# Point mutants of a nanobody against a bacterial CRISPR-associated protein

The target is a bacterial CRISPR-associated protein, or possibly one domain of it.

Target sequence: MFINLSNHPFASWSSSQLSAAREYGELQEIAFPNIDPELSKAAVQKEAAACVTMILETYPTENLTVHIMGELTFCYYAVRLLKKAGIRCLASTTERIVEETEDHQKLVRFSFVQFREY

Starting nanobody, numbered sequentially: EVQLVESGGGLVQPGGSLTLSCAASGFTVSDYPMAWYRQAPGKKRELVAGIFSSGSTFYDDSVKGRFTISRDNAKNSVYLQMNSLRAEDTAVYYCARVNPIEDGRPSAVWGQGTLVTVSS

Backbone model:
């Protein structure tokens, strides 16, 4: 099973990114929680631990993969806990592509390259 | 001593709305992340929505835009507003207090559940 826990929902993914995700298993998505910027370190750690608990209570851990990207401090602690539970954790890598329009403005887009393990 | 009691389940037509309530005792709901799960007959339990102690919320993609989790600290209660209900929403709904993971072991406190039936 492949769980997308990131600020980038599957609806925004290219076909190549979706195909790469399907190689890990059946797709599931959990919207990334909004992390209040005023939270203390301890509060963010508690929320990350609870999110990991929800994942482990909800899904079988056999061949479970979690794609996680978002607020850095939450992700760091969540990944530590997931990895301690033997769960594969991935992030997406992208290539920054700069294109110039006829109006001489620069458009920036990001193209999926691969999943990288934490 | 810690208890969660769900209520508000019932029979509703497709497209209808229902509000589930979860009354907590033995702890303060704002001190813990709280969540709603559901289990349809013959299926595994699945996460529906959660609310962090900070008040931030999250939803399973299947219910996003239709369901809203909320918390009333004065009543020590958590709610699930369910709109645009469909037959696939038929399940027993469980309220849960999510404990922080310890020693690699997840744990939660569960209520007894309330049945929601969506039938045409």
């Amino acid at each position: 099973m492949f769980i997308n826990l990131s600020n980038h929902p599957f609806a925004s993914w290219s076909s190549s990114q979706l195909s790469a995700a399907r190689e890990y298993g059946e797709l599931q998505e959990i919207a990334f929680p909004n992390i209040d910027p005023e939270l203390s370190k301890a509060a963010v750690q508690k929320e990350a631990a609870a999110c990991v608990t929800m994942i482990l209570e909800t899904y079988p851990t056999e061949n479970l993969t979690v794609h996680i990207m978002g607020e850095l401090t939450f992700c760091y602690y969540a990944v530590r806990l997931l990895k301690k539970a033997g769960i594969r954790c991935l992030a997406s890598t992208t290539e920054r592509i700069v294109e110039e329009t006829e109006d001489h403005q620069k458009l920036v887009r990001f193209s999926f390259v691969q999943f990288r393990e934490y | 001593e810690v208890q969660l009691v769900e209520s508000g389940g019932g029979l509703v037509q497709p497209g209808g709305s229902l509000t589930l309530s979860c009354a907590a005792s033995g702890f303060t709901v704002s001190d813990y992340p709280m969540a709603w799960y559901r289990q349809a007959p013959g299926k595994k339990r699945e996460l529906v929505a959660g609310i962090f102690s900070s008040g931030s919320t999250f939803y399973d993609d299947s219910v996003k835009g239709r369901f809203t989790i909320s918390r009333d600290n004065a009543k020590n209660s958590v709610y699930l507003q369910m709109n645009s209900l469909r037959a696939e929403d038929t399940a027993v709904y469980y309220c849960a207090r999510v404990n922080p993971i310890e020693d690699g072991r997840p744990s939660a406190v569960w209520g007894q559940g309330t049945l929601v039936t969506v039938s045409s």

All structures and outcomes here are computed predictions, untested by experiment.

## 1. A35F

Binder Ala35, in CDR1, only grazes target Met54. Predicted affinity for A35F is essentially unaltered, and the starting design stands. Phe35 packs against Met54 and binder Asp31 gains a backbone hydrogen bond to target Lys46, but binder Phe58 loses its own contact with Met54. The gains and the loss may cancel.

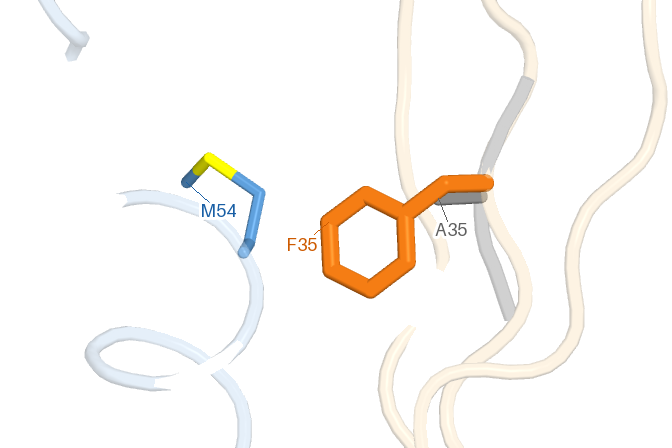
A35F beside target Met54, with the old side chain gray, the new one orange and the target residue blue. These views use one predicted model apiece and draw its polar contacts as dashes; the discussion ignores those that don't recur across predictions.

## 2. P100V

Binder Pro100, in CDR3, lightly contacts target Ala49 and Thr53. P100V is a predicted regression from the best design so far and is discarded. The mutant cannot be placed reliably on the target, perhaps because the loop needs proline's backbone constraint.

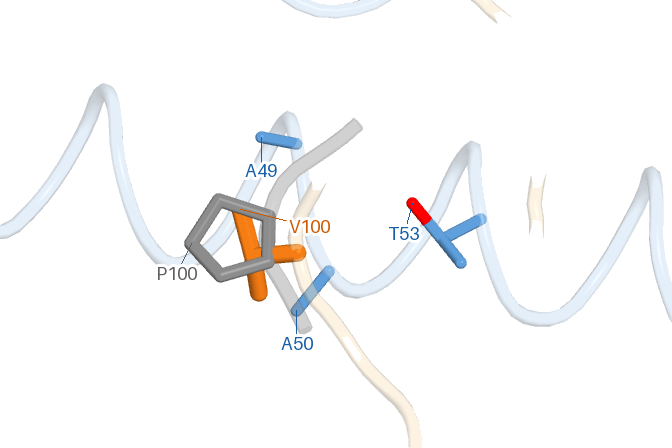
P100V with target Ala49, Ala50 and Thr53.

## 3. S53H

Binder Ser53, in CDR2, just reaches target Glu47. S53H is computed to be probably indistinguishable from the best design so far and is not kept. Histidine brushes target Ala43 and Glu47, apparently adding little, while binder Ser54 loses its packing against target Leu39.

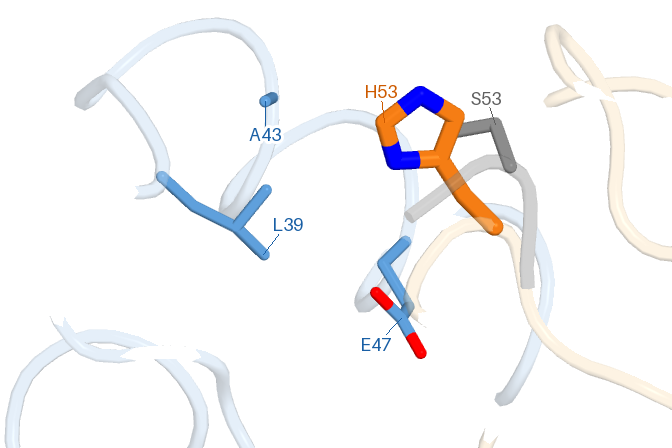
S53H with target Leu39, Ala43 and Glu47.

## 4. N99L

Binder Asn99, in CDR3, hydrogen-bonds through its backbone to target Thr53. Predicted affinity for N99L is severely compromised, so asparagine stays. No dependable complex emerges. Since the original contact uses the backbone, the polar side chain may serve to shape the loop.

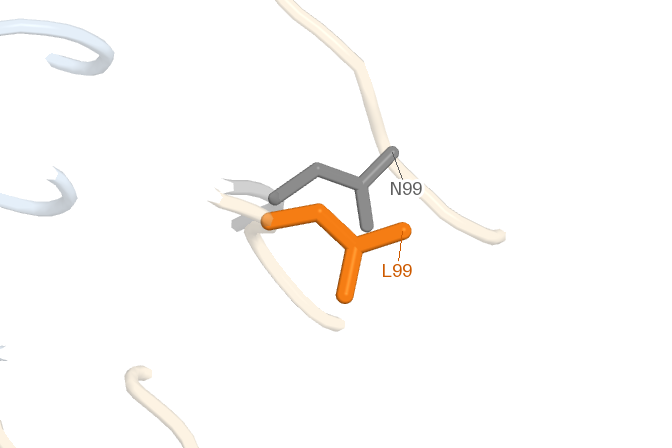
N99L, with no target residue near enough to draw.

## 5. P106N

Binder Pro106, in CDR3, rests against target Thr53, Leu56 and Glu57. P106N is a modelled step back from the best design so far and is dropped. Its placement is uncertain, but a flexible, polar asparagine plausibly makes a poor substitute for a rigid, nonpolar ring on this helix.

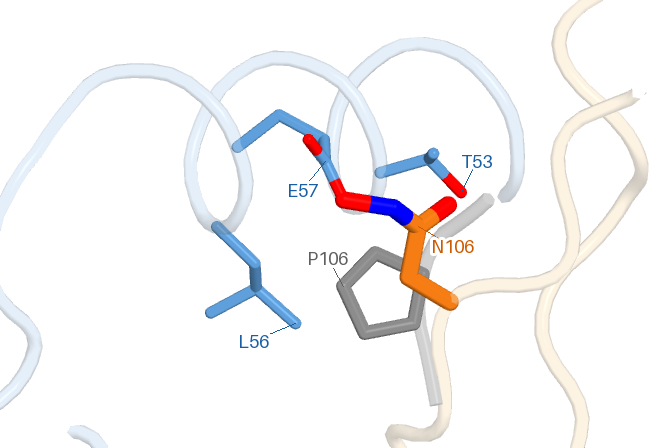
P106N with target Thr53, Leu56 and Glu57.

## 6. N99M

Methionine replaces binder Asn99, whose backbone bonds to target Thr53. N99M is expected to bind far more loosely than the best design so far and is rejected. Again no binding mode is well defined. Branched and unbranched hydrophobic replacements both fail, suggesting a structural role for the amide.

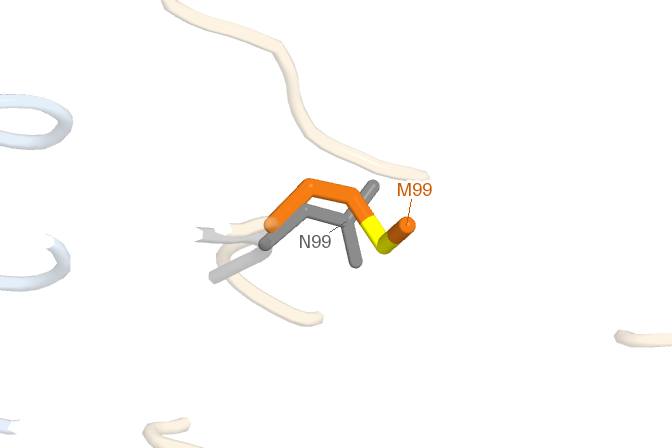
N99M, with no target residue within drawing range.

## 7. Y59M

Binder Tyr59, in CDR2, makes marginal contact with target Ala31. Predicted affinity for Y59M is about the same, and tyrosine is retained. Methionine's contact is equally faint, so this side chain probably contributes little to the interface.

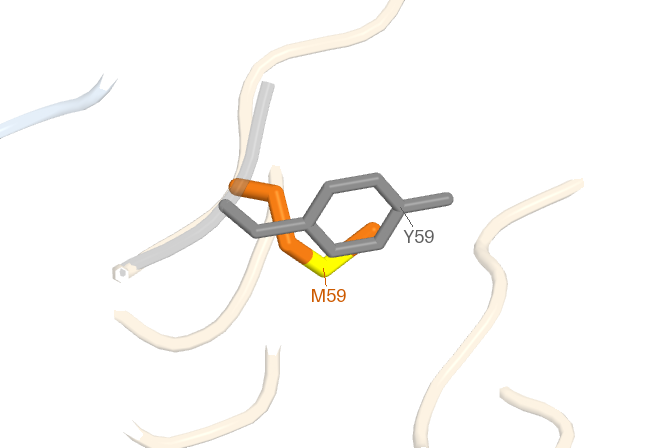
Y59M, with no target residue close enough to show.

## 8. F52N

Binder Phe52, in CDR2, lies against target Pro33, Glu47 and Cys51. F52N is a large predicted regression from the best design so far and is discarded. The mutant finds no convincing position on the target. A small amide presumably cannot cover the largely nonpolar patch beneath the phenyl ring.

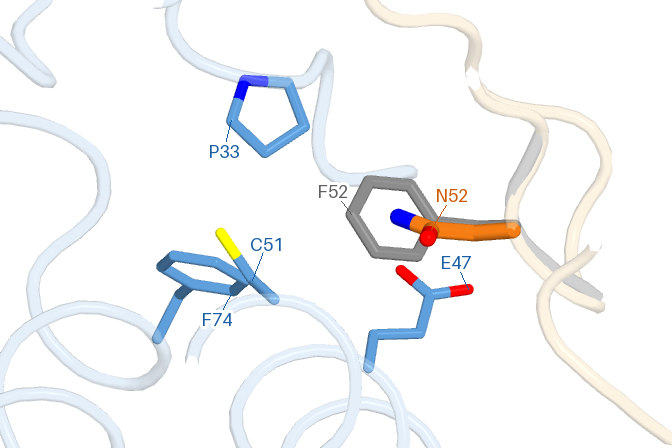
F52N laid onto the earlier design's pose, with target Pro33, Glu47, Cys51 and Phe74.

## 9. F58Q

Binder Phe58, in CDR2, contacts target Met54. By prediction, F58Q is probably tighter than the best design so far, and it is carried forward.

Gln58 packs against target Ile30 and Ala31 and hydrogen-bonds to the Ala31 backbone, which a phenyl ring cannot do. The nanobody also shifts: its Leu47 meets target Thr58, its Pro100 meets target Lys46, and its Ser54 trades contact with target Leu39 for a hydrogen bond to the target's Asn34 backbone. Binder Asp61 no longer sits near the like-charged target Glu29. The benefit may come from this resettling as much as from glutamine's own bond.

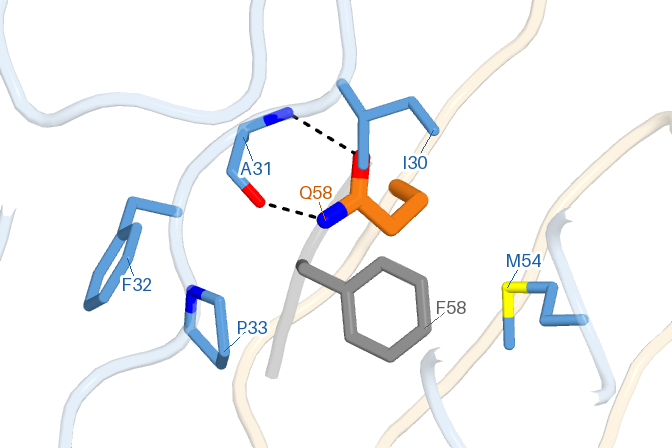
F58Q with target Ile30, Ala31, Phe32, Pro33 and Met54.

## 10. S54G

Binder Ser54, in CDR2, now hydrogen-bonds to the backbone of target Asn34. Predicted affinity for S54G is improved, and the mutation joins F58Q. Glycine gives up that bond and only skims target Glu47, so the contacts do not explain the gain. Its backbone freedom may ease the CDR2 turn.

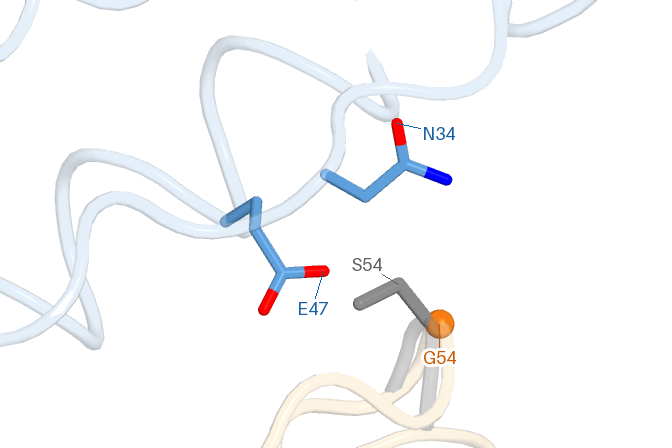
S54G with target Asn34 and Glu47.

## 11. T57V

Binder Thr57, in CDR2, scarcely reaches target Ala31. T57V brings no appreciable computed change from the best design so far and is not adopted. Valine keeps the same slight contact, suggesting that the hydroxyl matters little here.

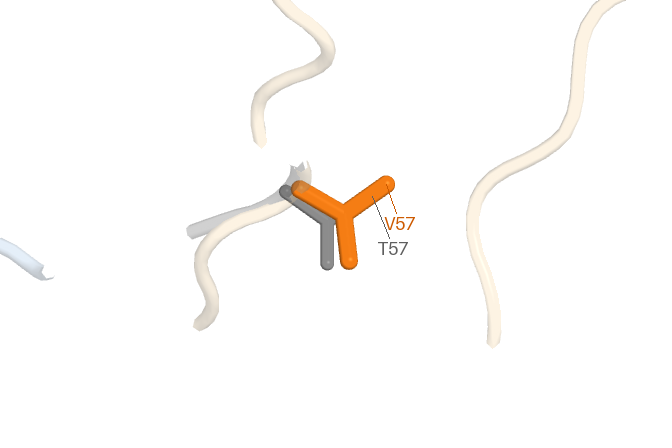
T57V, with no target residue near enough to draw.

## 12. F52Y

Tyrosine adds a hydroxyl to binder Phe52, which sits against target Pro33, Glu47 and Cys51. F52Y is predicted to be far looser than the best design so far, and phenylalanine stays.

The ring keeps those partners, while binder Gln58 loses its packing against target Ile30 and binder Tyr37 gains packing against target Thr58. These changes hardly account for so large a loss. Together with F52N, the result suggests that this patch tolerates polar groups poorly.

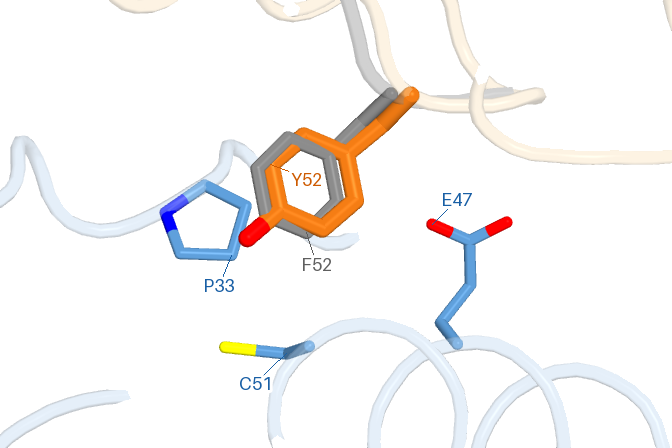
F52Y with target Pro33, Glu47 and Cys51.

## 13. P100A

Binder Pro100 now packs against target Lys46 and Ala49. Predicted affinity for P100A is greatly compromised, and the mutant is dropped. Alanine only grazes target Ala49 and Thr53. Binder Tyr32 and Val98 lose their packing against target Lys46 and Ala50, respectively, and the backbone hydrogen bond between binder Ile101 and target Ala49 disappears. Proline thus seems to hold its neighbours in position.

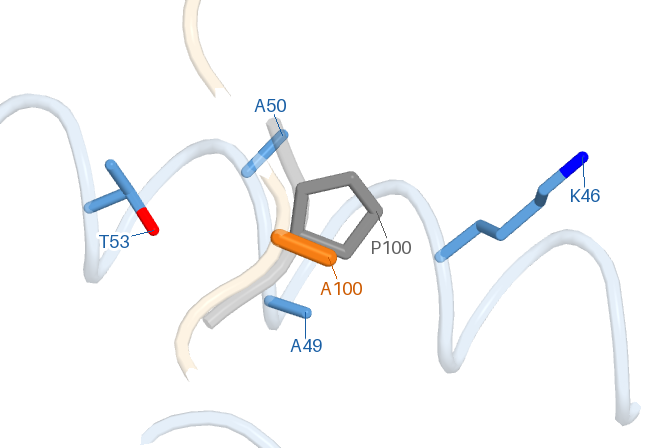
P100A with target Lys46, Ala49, Ala50 and Thr53.

## 14. Y32N

Binder Tyr32, in CDR1, leans on target Lys46. Y32N is a predicted regression from the best design so far and is set aside. Asparagine hardly reaches the lysine, and binder Pro100 also loses its packing there. The aromatic ring probably supports the lysine's aliphatic stretch.

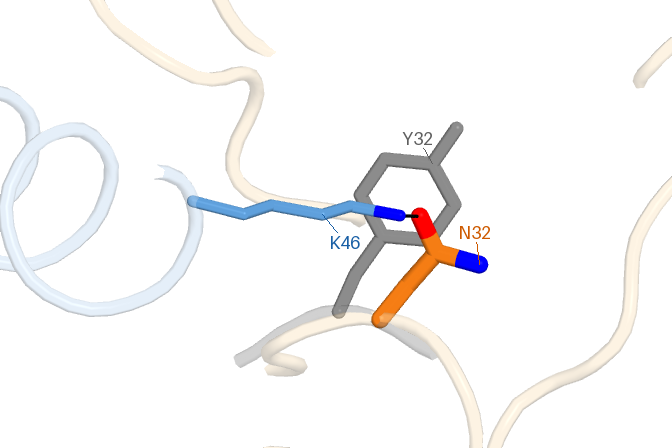
Y32N with target Lys46.

## 15. P100V with F58Q and S54G

Valine again replaces binder Pro100, this time where the ring rests on target Lys46 and Ala49. The mutant is expected to be much looser than the best design so far and is rejected. Its placement remains unresolved, and similar nonpolar bulk appears unable to replace proline's geometry.

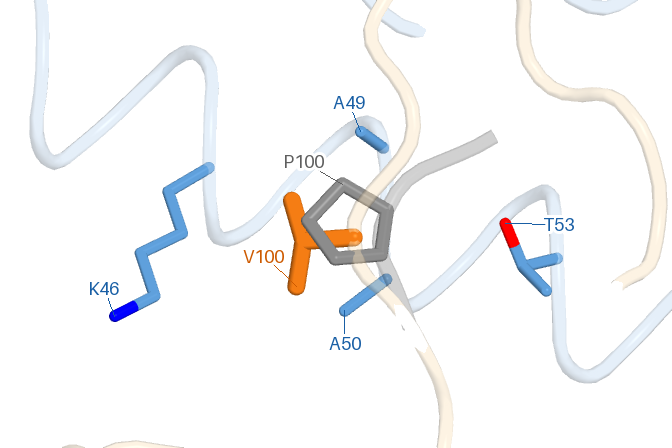
P100V with target Lys46, Ala49, Ala50 and Thr53.

## 16. V98T

Binder Val98, in CDR3, nestles among target Ala50, Thr53 and Met54. Predicted affinity for V98T is sharply reduced, so valine stays. Threonine has nearly the same shape and keeps the same partners. The likely cost is burying a hydroxyl against a mostly hydrophobic surface.

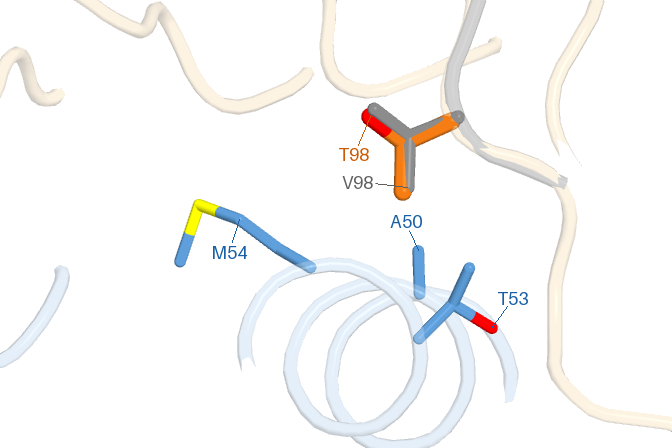
V98T with target Ala50, Thr53 and Met54.

## 17. A108M

Binder Ala108, in CDR3, has no persistent contact with the target. A108M is a predicted improvement on the best design so far and is kept. Methionine packs against target Glu57, probably because its long, flexible side chain spans a gap that alanine leaves open.

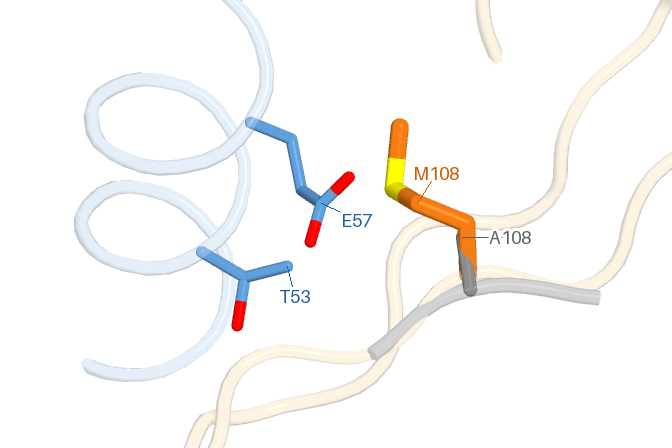
A108M with target Thr53 and Glu57.

## 18. P100E

Glutamate replaces binder Pro100, which lies against target Lys46 and Ala49. P100E is modelled as far looser than the best design so far and is discarded. Glu100 retains both partners, and binder Ile101 and Trp110 gain contacts with target Leu56 and Glu57, respectively, so contacts do not explain the loss. No salt bridge to Lys46 appears, and lost loop rigidity is again a plausible cause.

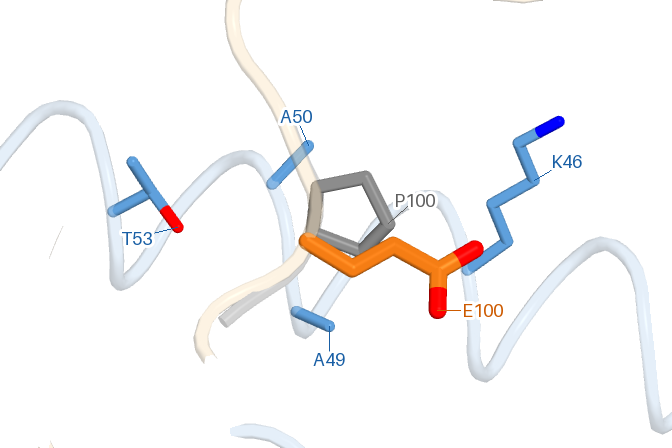
P100E with target Lys46, Ala49, Ala50 and Thr53.

## The final design and the target's preferences

The best design overall combines F58Q, S54G and A108M. It is predicted to be far better than the starting nanobody, with a confidently modelled interface.

Final sequence: EVQLVESGGGLVQPGGSLTLSCAASGFTVSDYPMAWYRQAPGKKRELVAGIFSGGSTQYDDSVKGRFTISRDNAKNSVYLQMNSLRAEDTAVYYCARVNPIEDGRPSMVWGQGTLVTVSS

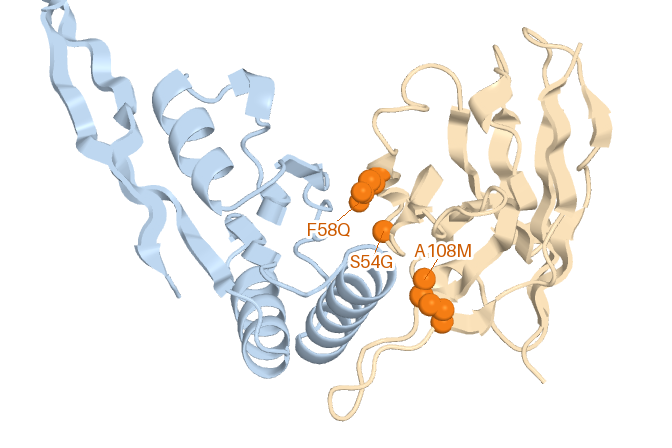
The final complex, with the target pale blue, the binder pale orange and the mutations S54G, F58Q and A108M as orange spheres.

The predictions favor a binder whose CDR3 follows the target helix from Lys46 to Thr58. That loop needs nonpolar Val98, together with Asn99 and Pro100, which probably set its shape. The backbones of binder Asn99 and Ile101 hydrogen-bond to target Thr53, and Ile101 also packs against target Ala49, Val52 and Leu81. Binder Pro106 and a long side chain such as Met108 extend the contact to target Glu57, while the binder's aromatic Tyr32 covers target Lys46 at the other end.

In CDR2, the predictions favor a plain phenyl ring at position 52, against target Pro33, Glu47, Cys51 and Met54. They also prefer glycine at 54 and glutamine at 58, beside target Ile30.

The mutations tried at binder positions 35, 53, 57 and 59 make little predicted difference. The changes to avoid are polar groups at 52 or 98, hydrophobic replacements for Asn99, a short polar residue at 32, and the loss of Pro100 or Pro106.